A single arginine on a target loop, approached by both chains of an antibody, marked the centre of this site. The target was a putative pre-16S rRNA nuclease from unclassified Acidobacteriota, possibly just one domain of it.

Target sequence: MEKMRVMALDVGEKTIGIAISDDLLMTAQSRPTLRRTNFDADMRHLRRLVEENEVQEVVVGNPLHMTGREGRQSKKAAAFARRLSEMIGIRVVMWDERLTSVAAEEHLRDLGLKWRQRRKHIDQIAAMLILQNYLENRRA

Starting antibody Fv: VH: EVQLAESGGGLVQPGGSLRLSCAASGFTFSSYIMHWVRQVTGNGLEWVSTIALMGFTYYSDSVKGRFTVSRENAKNALFLQINGLRAGDTAVYYCARNMLGEDFGFDLWGRGTLVTVSS VL: DIQMTQSPSSLSASLGDRVTITCRASQTIYSYLNWYQQKPGKAPKLLIYGASSLQIGVPSRFSGSGSGTDFTLTISSLQPEDFATYYCQQTKLPLRPTFGQGTRLEIK

Folding the sequences together gives this model.
Amino acid sequence: MEKMRVMALDVGEKTIGIAISDDLLMTAQSRPTLRRTNFDADMRHLRRLVEENEVQEVVVGNPLHMTGREGRQSKKAAAFARRLSEMIGIRVVMWDERLTSVAAEEHLRDLGLKWRQRRKHIDQIAAMLILQNYLENRRA
Amino acid sequence: EVQLAESGGGLVQPGGSLRLSCAASGFTFSSYIMHWVRQVTGNGLEWVSTIALMGFTYYSDSVKGRFTVSRENAKNALFLQINGLRAGDTAVYYCARNMLGEDFGFDLWGRGTLVTVSS
Amino acid sequence: DIQMTQSPSSLSASLGDRVTITCRASQTIYSYLNWYQQKPGKAPKLLIYGASSLQIGVPSRFSGSGSGTDFTLTISSLQPEDFATYYCQQTKLPLRPTFGQGTRLEIK
């Protein structure tokens, strides 16, 4: 297969933010946020995206405590990542997102979005920033 | 004892079919991603197929459309239906278990079953 | 697909020798590289995963190193039970894993 795209997920309790790379692993593009219903439905949705976009690796944001310690949200994200890998058979890795909200605000400003709309888009942008950070670090 | 055991191999004519089975024992089969790998006598290893826990399946390009992997967790069994067989499909077929975690090593293998396609 | 090329294809060595086998990937696979040992008439056995992590039950004379495109399996002191064929495997693409062609290790 020619394409080797990476998908990034910002896993929340009610939603999952989604971004997918281009096939050169240079840029991140957001996808519609998944509104969670139940685990099986969520897995089938993500598997469909993996298949349709020829995704070879998934990156899940790791919301570590500011000291680097694993908190409740980080444990939930790690559990989600492990189950996703087991259920659909793709590699899922964790990636640090401790500064994502600040970076998401700055990125939205660069895109010219209005102040109030920035809050509506922050979850969508979070996945893009996780992916962009990951792609840049794996190239270094 | 933790083991995998393949069966169902044999001699078949081109265009024929076989159903390979893999019996698992000594571990929680339903918790593991499973693979089929084949090896032509005297040659290297070739990944054939993978089945994940929700039953999602993946195939090498050389077998896609002709082979079907499945599992029956209640019976601790993995299967490979191999159709449209060609001379190039002659090989020893192994089932293999994926290790847990991120590393995708195949940490348990069966002894293999020989499939011979007469040319 | 990611091509995995092993070197040498075969070698002969004496008991107690230090043996080195290499594996090169056609593109970076980071550290997603496994090593397997296969004795005649037997199934492969996982030795090393993640380029350098020793599988449980594998003797400490086996070690793996490397990252990116170049990887090495080392046997520090060859034992009689070590003559076998050795395969590397990339799993950077776990849904399209590929193996090296193998390195046959024979006792002189």

These structures and outcomes were model predictions, and experiments might tell a different story. Numbering runs sequentially along each chain. HC and LC mark the antibody's heavy and light chains, and unmarked residues belong to the target.

That arginine, Arg91, met both CDR3 loops and LC Tyr32. To one side, HC CDR2 lay against the helical residues Glu86, Met87 and Ile88. To the other, the LC reached Met4 and Arg138. Each trial was compared with the parent, the best design up to then.

The first trial put glutamate in place of LC Tyr32, and predicted binding was sharply reduced. The tyrosine had rested against Arg91, and the variant could not be placed reliably. An opposite charge was apparently no replacement for tyrosine beside this arginine.

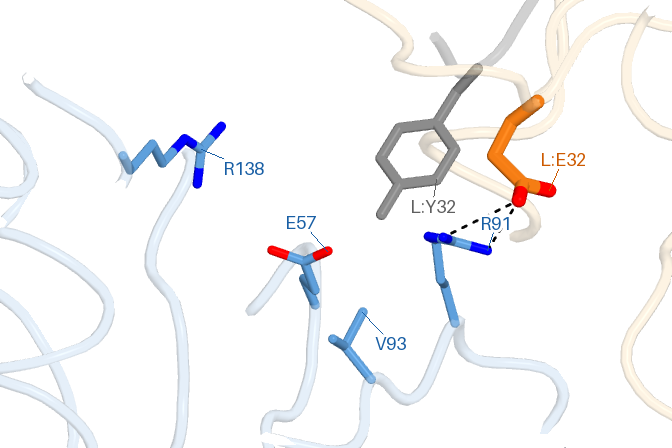
Glutamate in place of LC Tyr32 near target Glu57, Arg91 and Arg138, with the old side chain gray, the new one orange and the target blue. Only one of the repeated predictions is pictured each time, with dashes for its possible hydrogen bonds; the description keeps to bonds found in a majority of the models.

With glutamine in place of HC Tyr58, the antibody was predicted to bind far more weakly. The tyrosine had touched Arg47 and Ile88, hydrogen bonding to the former and to the backbone of the latter. No convincing arrangement remained. Glutamine can hydrogen bond too, but perhaps lacked the ring's reach and surface.

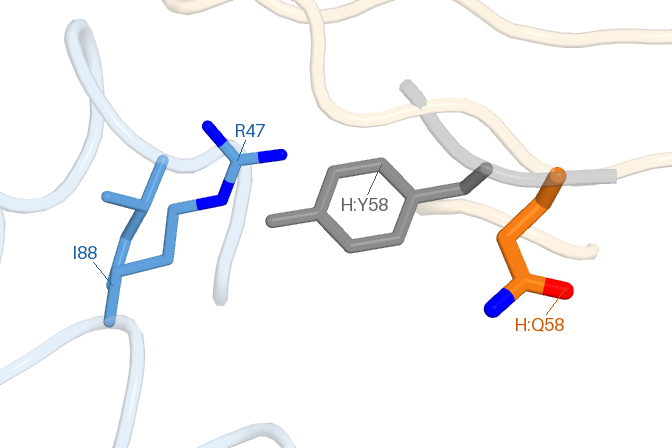
Glutamine in place of HC Tyr58, near target Arg47 and Ile88.

Arginine in place of LC Leu95, with lysine in place of LC Arg96, improved predicted binding. Like the leucine, LC Arg95 lay against Gly89 and Ile90, but it added a salt bridge to Glu51 and a hydrogen bond to the Val55 backbone. LC Lys96 just grazed Glu2, where its predecessor had no lasting contact. HC Ile33 settled against Glu86, while HC Tyr58 lost its Arg47 contacts and its packing on Ile88. A long chain with a polar tip plausibly suited LC position 95, though neither substitution was tried alone. This became the parent.

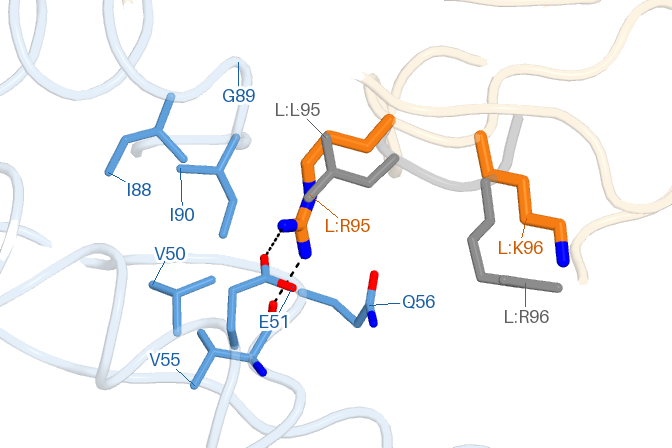
Arginine in place of LC Leu95 and lysine in place of LC Arg96, with target Glu51, Val55, Gly89 and Ile90.

Asparagine in place of LC Pro94 made the antibody much less likely to bind, by the model. The proline had nestled against Ile90 and Arg91, and the variant's position was uncertain. Asparagine may have been too polar for that spot.

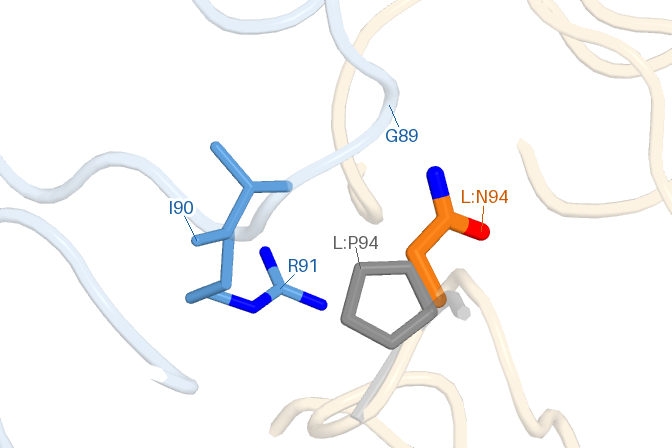
Asparagine in place of LC Pro94, overlaid on the parent's pose near target Ile90 and Arg91.

Next came glutamine in place of HC Leu53 and arginine in place of HC Phe56, and predicted binding fell steeply. The leucine had covered Glu86 and Met87, its backbone bonded to that of Glu86, and the phenylalanine had covered Arg47 and Ile88. The model found no dependable fit. Lost hydrophobic surface, or a positive charge beside Arg47, could have been responsible.

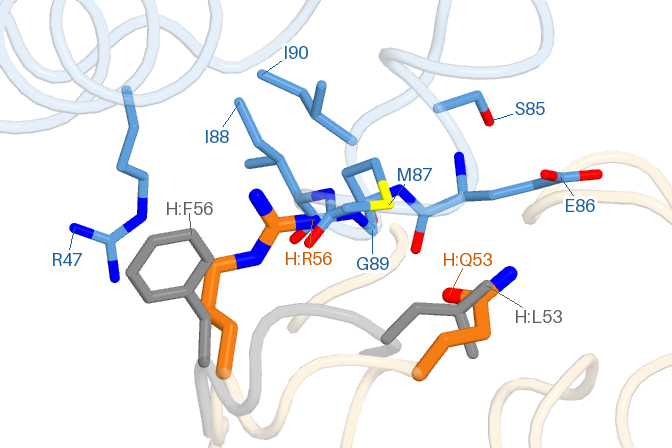
Glutamine in place of HC Leu53 and arginine in place of HC Phe56, overlaid on the parent's pose near target Arg47, Glu86, Met87 and Ile88.

A variant with tryptophan in place of HC Met54 and glutamine in place of LC Tyr32 was predicted to bind far worse. The methionine had fitted among Met43, Arg44 and Met87, with a backbone hydrogen bond to Met87. No clear binding mode emerged. Tryptophan may have been too bulky, but the tyrosine on Arg91 was gone too.

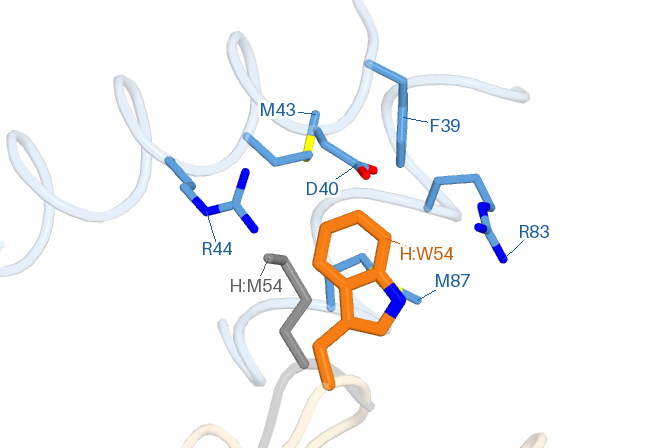
Tryptophan in place of HC Met54, near target Met43, Arg44 and Met87.

Proline in place of LC Tyr32, together with glycine in place of LC Arg95, greatly reduced predicted binding. This removed the ring beside Arg91 and the side chain reaching Glu51 and Val55, leaving the placement in doubt. Either substitution might also have disturbed its loop's shape.

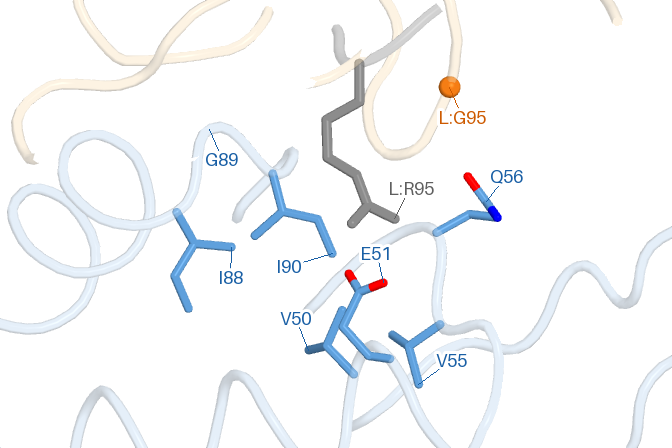
Glycine in place of LC Arg95, overlaid on the parent's pose near target Glu51, Val55 and Gly89.

Given glutamate in place of HC Asp103 and phenylalanine in place of LC Tyr32, the antibody was far less likely to bind, by the model. The aspartate had only brushed Arg91, while the tyrosine leaned on it. Both substitutions were conservative, and those contacts did not explain why no reliable complex formed.

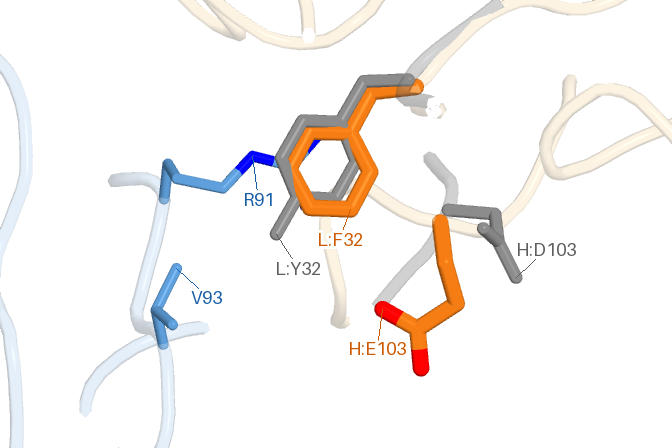
Glutamate in place of HC Asp103 and phenylalanine in place of LC Tyr32, overlaid on the parent's pose near target Arg91 and Val93.

Histidine in place of HC Leu53 and aspartate in place of HC Phe56 gave much weaker predicted binding. The hydrophobic cover over Met87 and Ile88 was again removed, and no trustworthy pose appeared. Pairs carrying either charge beside Arg47 had now fared poorly, suggesting that nonpolar contact mattered more.

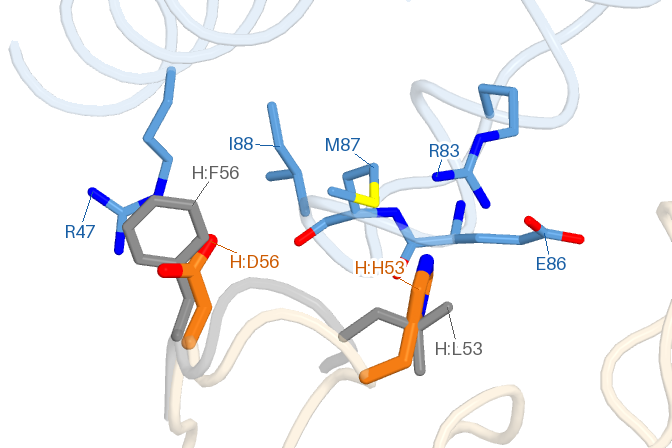
Histidine in place of HC Leu53 and aspartate in place of HC Phe56, overlaid on the parent's pose near target Arg47, Glu86, Met87 and Ile88.

With serine in place of HC Tyr58 and glutamate in place of LC Tyr30, predicted binding dropped a long way. The antibody shifted on the target. Serine made no lasting contact where tyrosine had bonded to the Ile88 backbone. The glutamate, replacing a ring against Arg138, sat near Glu57, which probably repelled it.

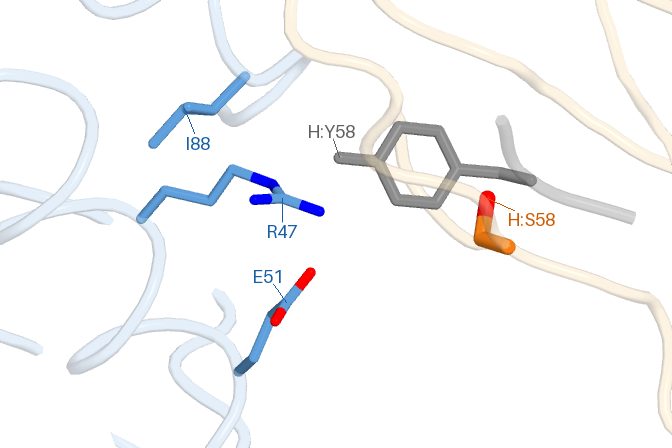
Serine in place of HC Tyr58, near target Arg47, Glu51 and Ile88.

Glutamate in place of both HC Phe104 and LC Lys92 was predicted to bind far more weakly. The phenylalanine had pressed against Gly89 and Arg91, whereas the lysine scarcely reached Arg91. The variant had no well-defined position. Once more, acid near this arginine did not appear to compensate for a lost ring.

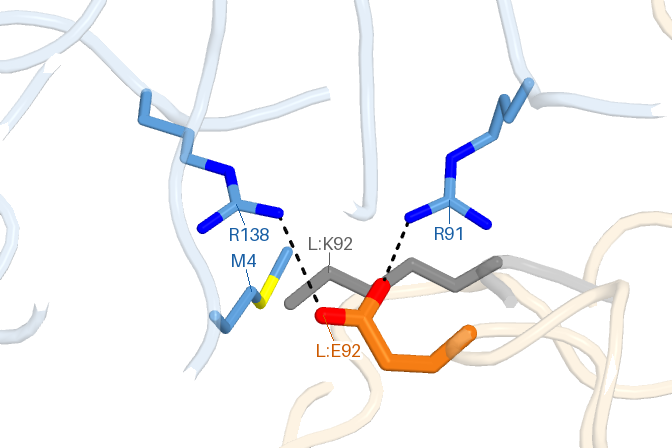
Glutamate in place of LC Lys92, near target Met4, Arg91 and Arg138.

Arginine in place of HC Leu100 was predicted to bind more tightly. The leucine had made no sustained contact, but the arginine lay along Glu86 and formed a salt bridge with it. The HC Gly101 backbone also bonded to Glu86, and HC Phe104 touched Ile90. LC Arg95 traded its Glu51 salt bridge for a hydrogen bond to Gln56. A polar residue seemed to suit this acidic edge, and the variant became the parent.

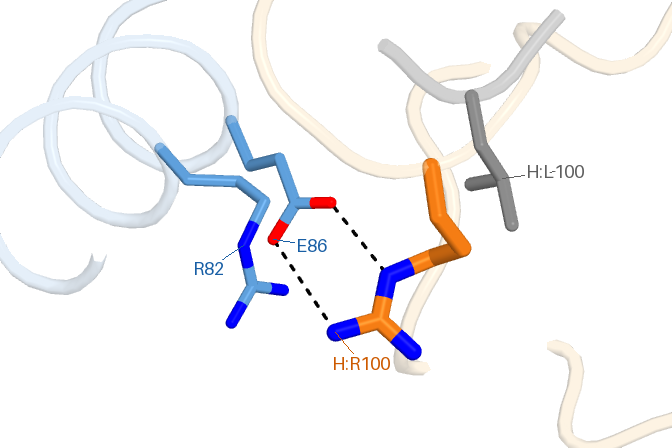
Arginine in place of HC Leu100, near target Arg82 and Glu86.

Arginine in place of LC Lys92, with threonine in place of LC Pro94, was predicted to bind better. The lysine had sat near the like-charged Arg138, whereas the arginine rested on Met4, as did LC Ile2 now. Threonine gave up proline's contact with Ile90, kept Arg91 and hydrogen bonded to the Gly89 backbone. Its compact, partly nonpolar shape may have fitted where asparagine had not, though the credit could not be divided. Some packing on Glu86 and Ile90 was lost elsewhere, along with the HC Gly101 bond. Both substitutions were carried forward.

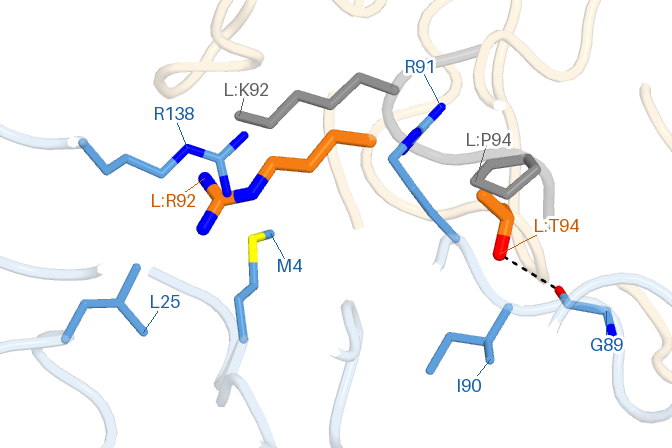
Arginine in place of LC Lys92 and threonine in place of LC Pro94, with target Met4, Gly89, Arg91 and Arg138.

Glutamine in place of HC Arg100 left predicted binding essentially unchanged. The Glu86 salt bridge vanished and no persistent contact replaced it. The bridge therefore looked dispensable in this parent, and polarity may have been enough. The parent was kept.

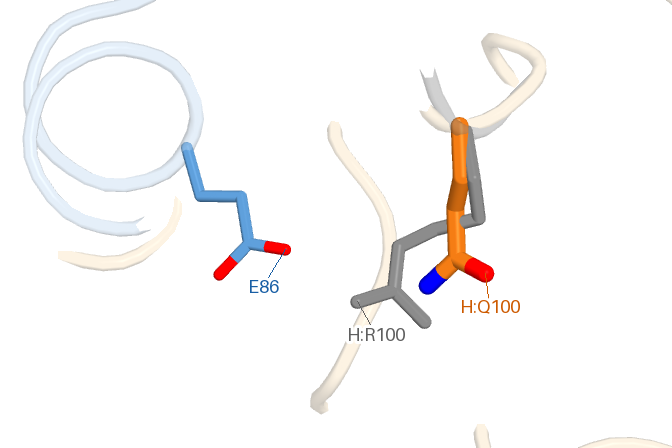
Glutamine in place of HC Arg100, near target Glu86.

With tyrosine in place of HC Arg100 and phenylalanine in place of LC Tyr32, the antibody was predicted to bind much worse. HC Tyr100 leaned on Arg82 instead of pairing with Glu86, and LC Arg95 lost its bond to Gln56. LC Phe32 touched Arg91 and Arg138 but could not make the tyrosine's hydrogen bonds to Glu57 and Arg138. The missing hydroxyl was a likely cause, consistent with the earlier phenylalanine variant, although neither isolated it.

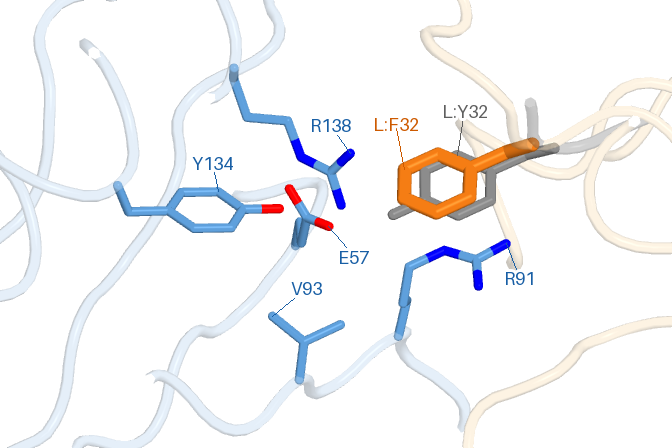
Phenylalanine in place of LC Tyr32, near target Glu57, Arg91 and Arg138.

Isoleucine in place of HC Leu53 and serine in place of HC Thr57 left predicted binding about the same. Isoleucine preserved the packing on Glu86 and Met87 and the backbone bond to Glu86. Serine lost only a glancing touch on Arg47. Another aliphatic side chain apparently served at HC position 53, and the parent stayed.

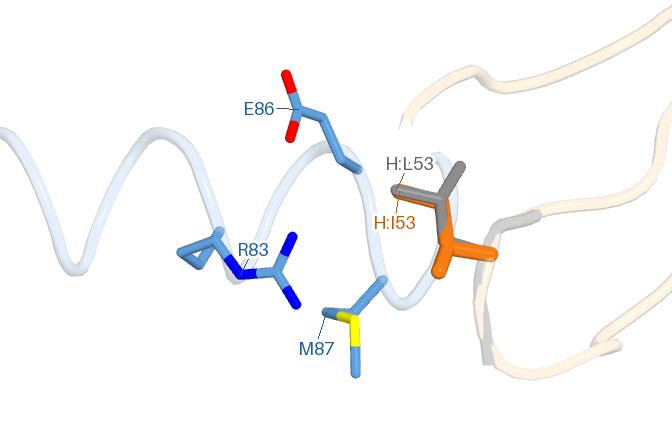
Isoleucine in place of HC Leu53, near target Arg83, Glu86 and Met87.

The best design overall differed from the start by HC Arg100 and LC Arg92, Thr94, Arg95 and Lys96. It was predicted to bind far better, with a confidently modelled interface in which LC Arg95 reached both Glu51 and Gln56.

Final antibody Fv: VH: EVQLAESGGGLVQPGGSLRLSCAASGFTFSSYIMHWVRQVTGNGLEWVSTIALMGFTYYSDSVKGRFTVSRENAKNALFLQINGLRAGDTAVYYCARNMRGEDFGFDLWGRGTLVTVSS VL: DIQMTQSPSSLSASLGDRVTITCRASQTIYSYLNWYQQKPGKAPKLLIYGASSLQIGVPSRFSGSGSGTDFTLTISSLQPEDFATYYCQQTRLTRKPTFGQGTRLEIK

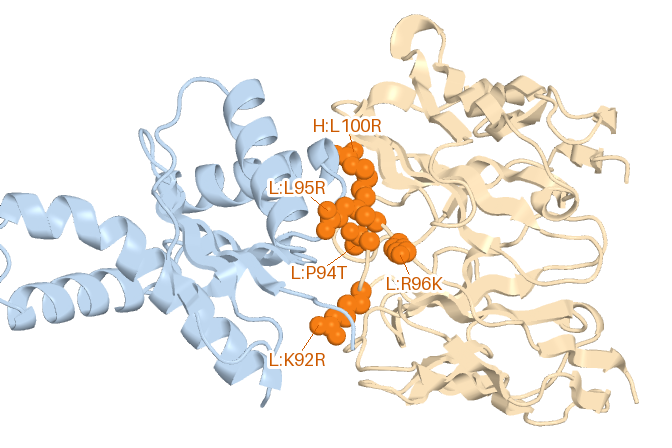
The whole final complex, with the target pale blue, the antibody pale orange and the side chains that differ from the start as orange spheres.

What did this target want? Around Arg91, the predictions favored aromatic rings: phenylalanine at HC 104 and tyrosine at LC 32, its hydroxyl reaching Glu57 and Arg138. Over Met87, Ile88 and Arg47, they favored leucine or isoleucine at HC 53, methionine at HC 54, phenylalanine at HC 56 and tyrosine at HC 58. They also favored arginine at LC 95 toward Glu51, threonine at LC 94 beside the Gly89 backbone with arginine at LC 92, and arginine or glutamine at HC 100. Many of these preferences rested on paired substitutions. The things to avoid, by the model, were asparagine at LC 94, polar replacements for the hydrophobic contacts of HC CDR2, and trading an aromatic ring for an acid merely because a target arginine lay nearby.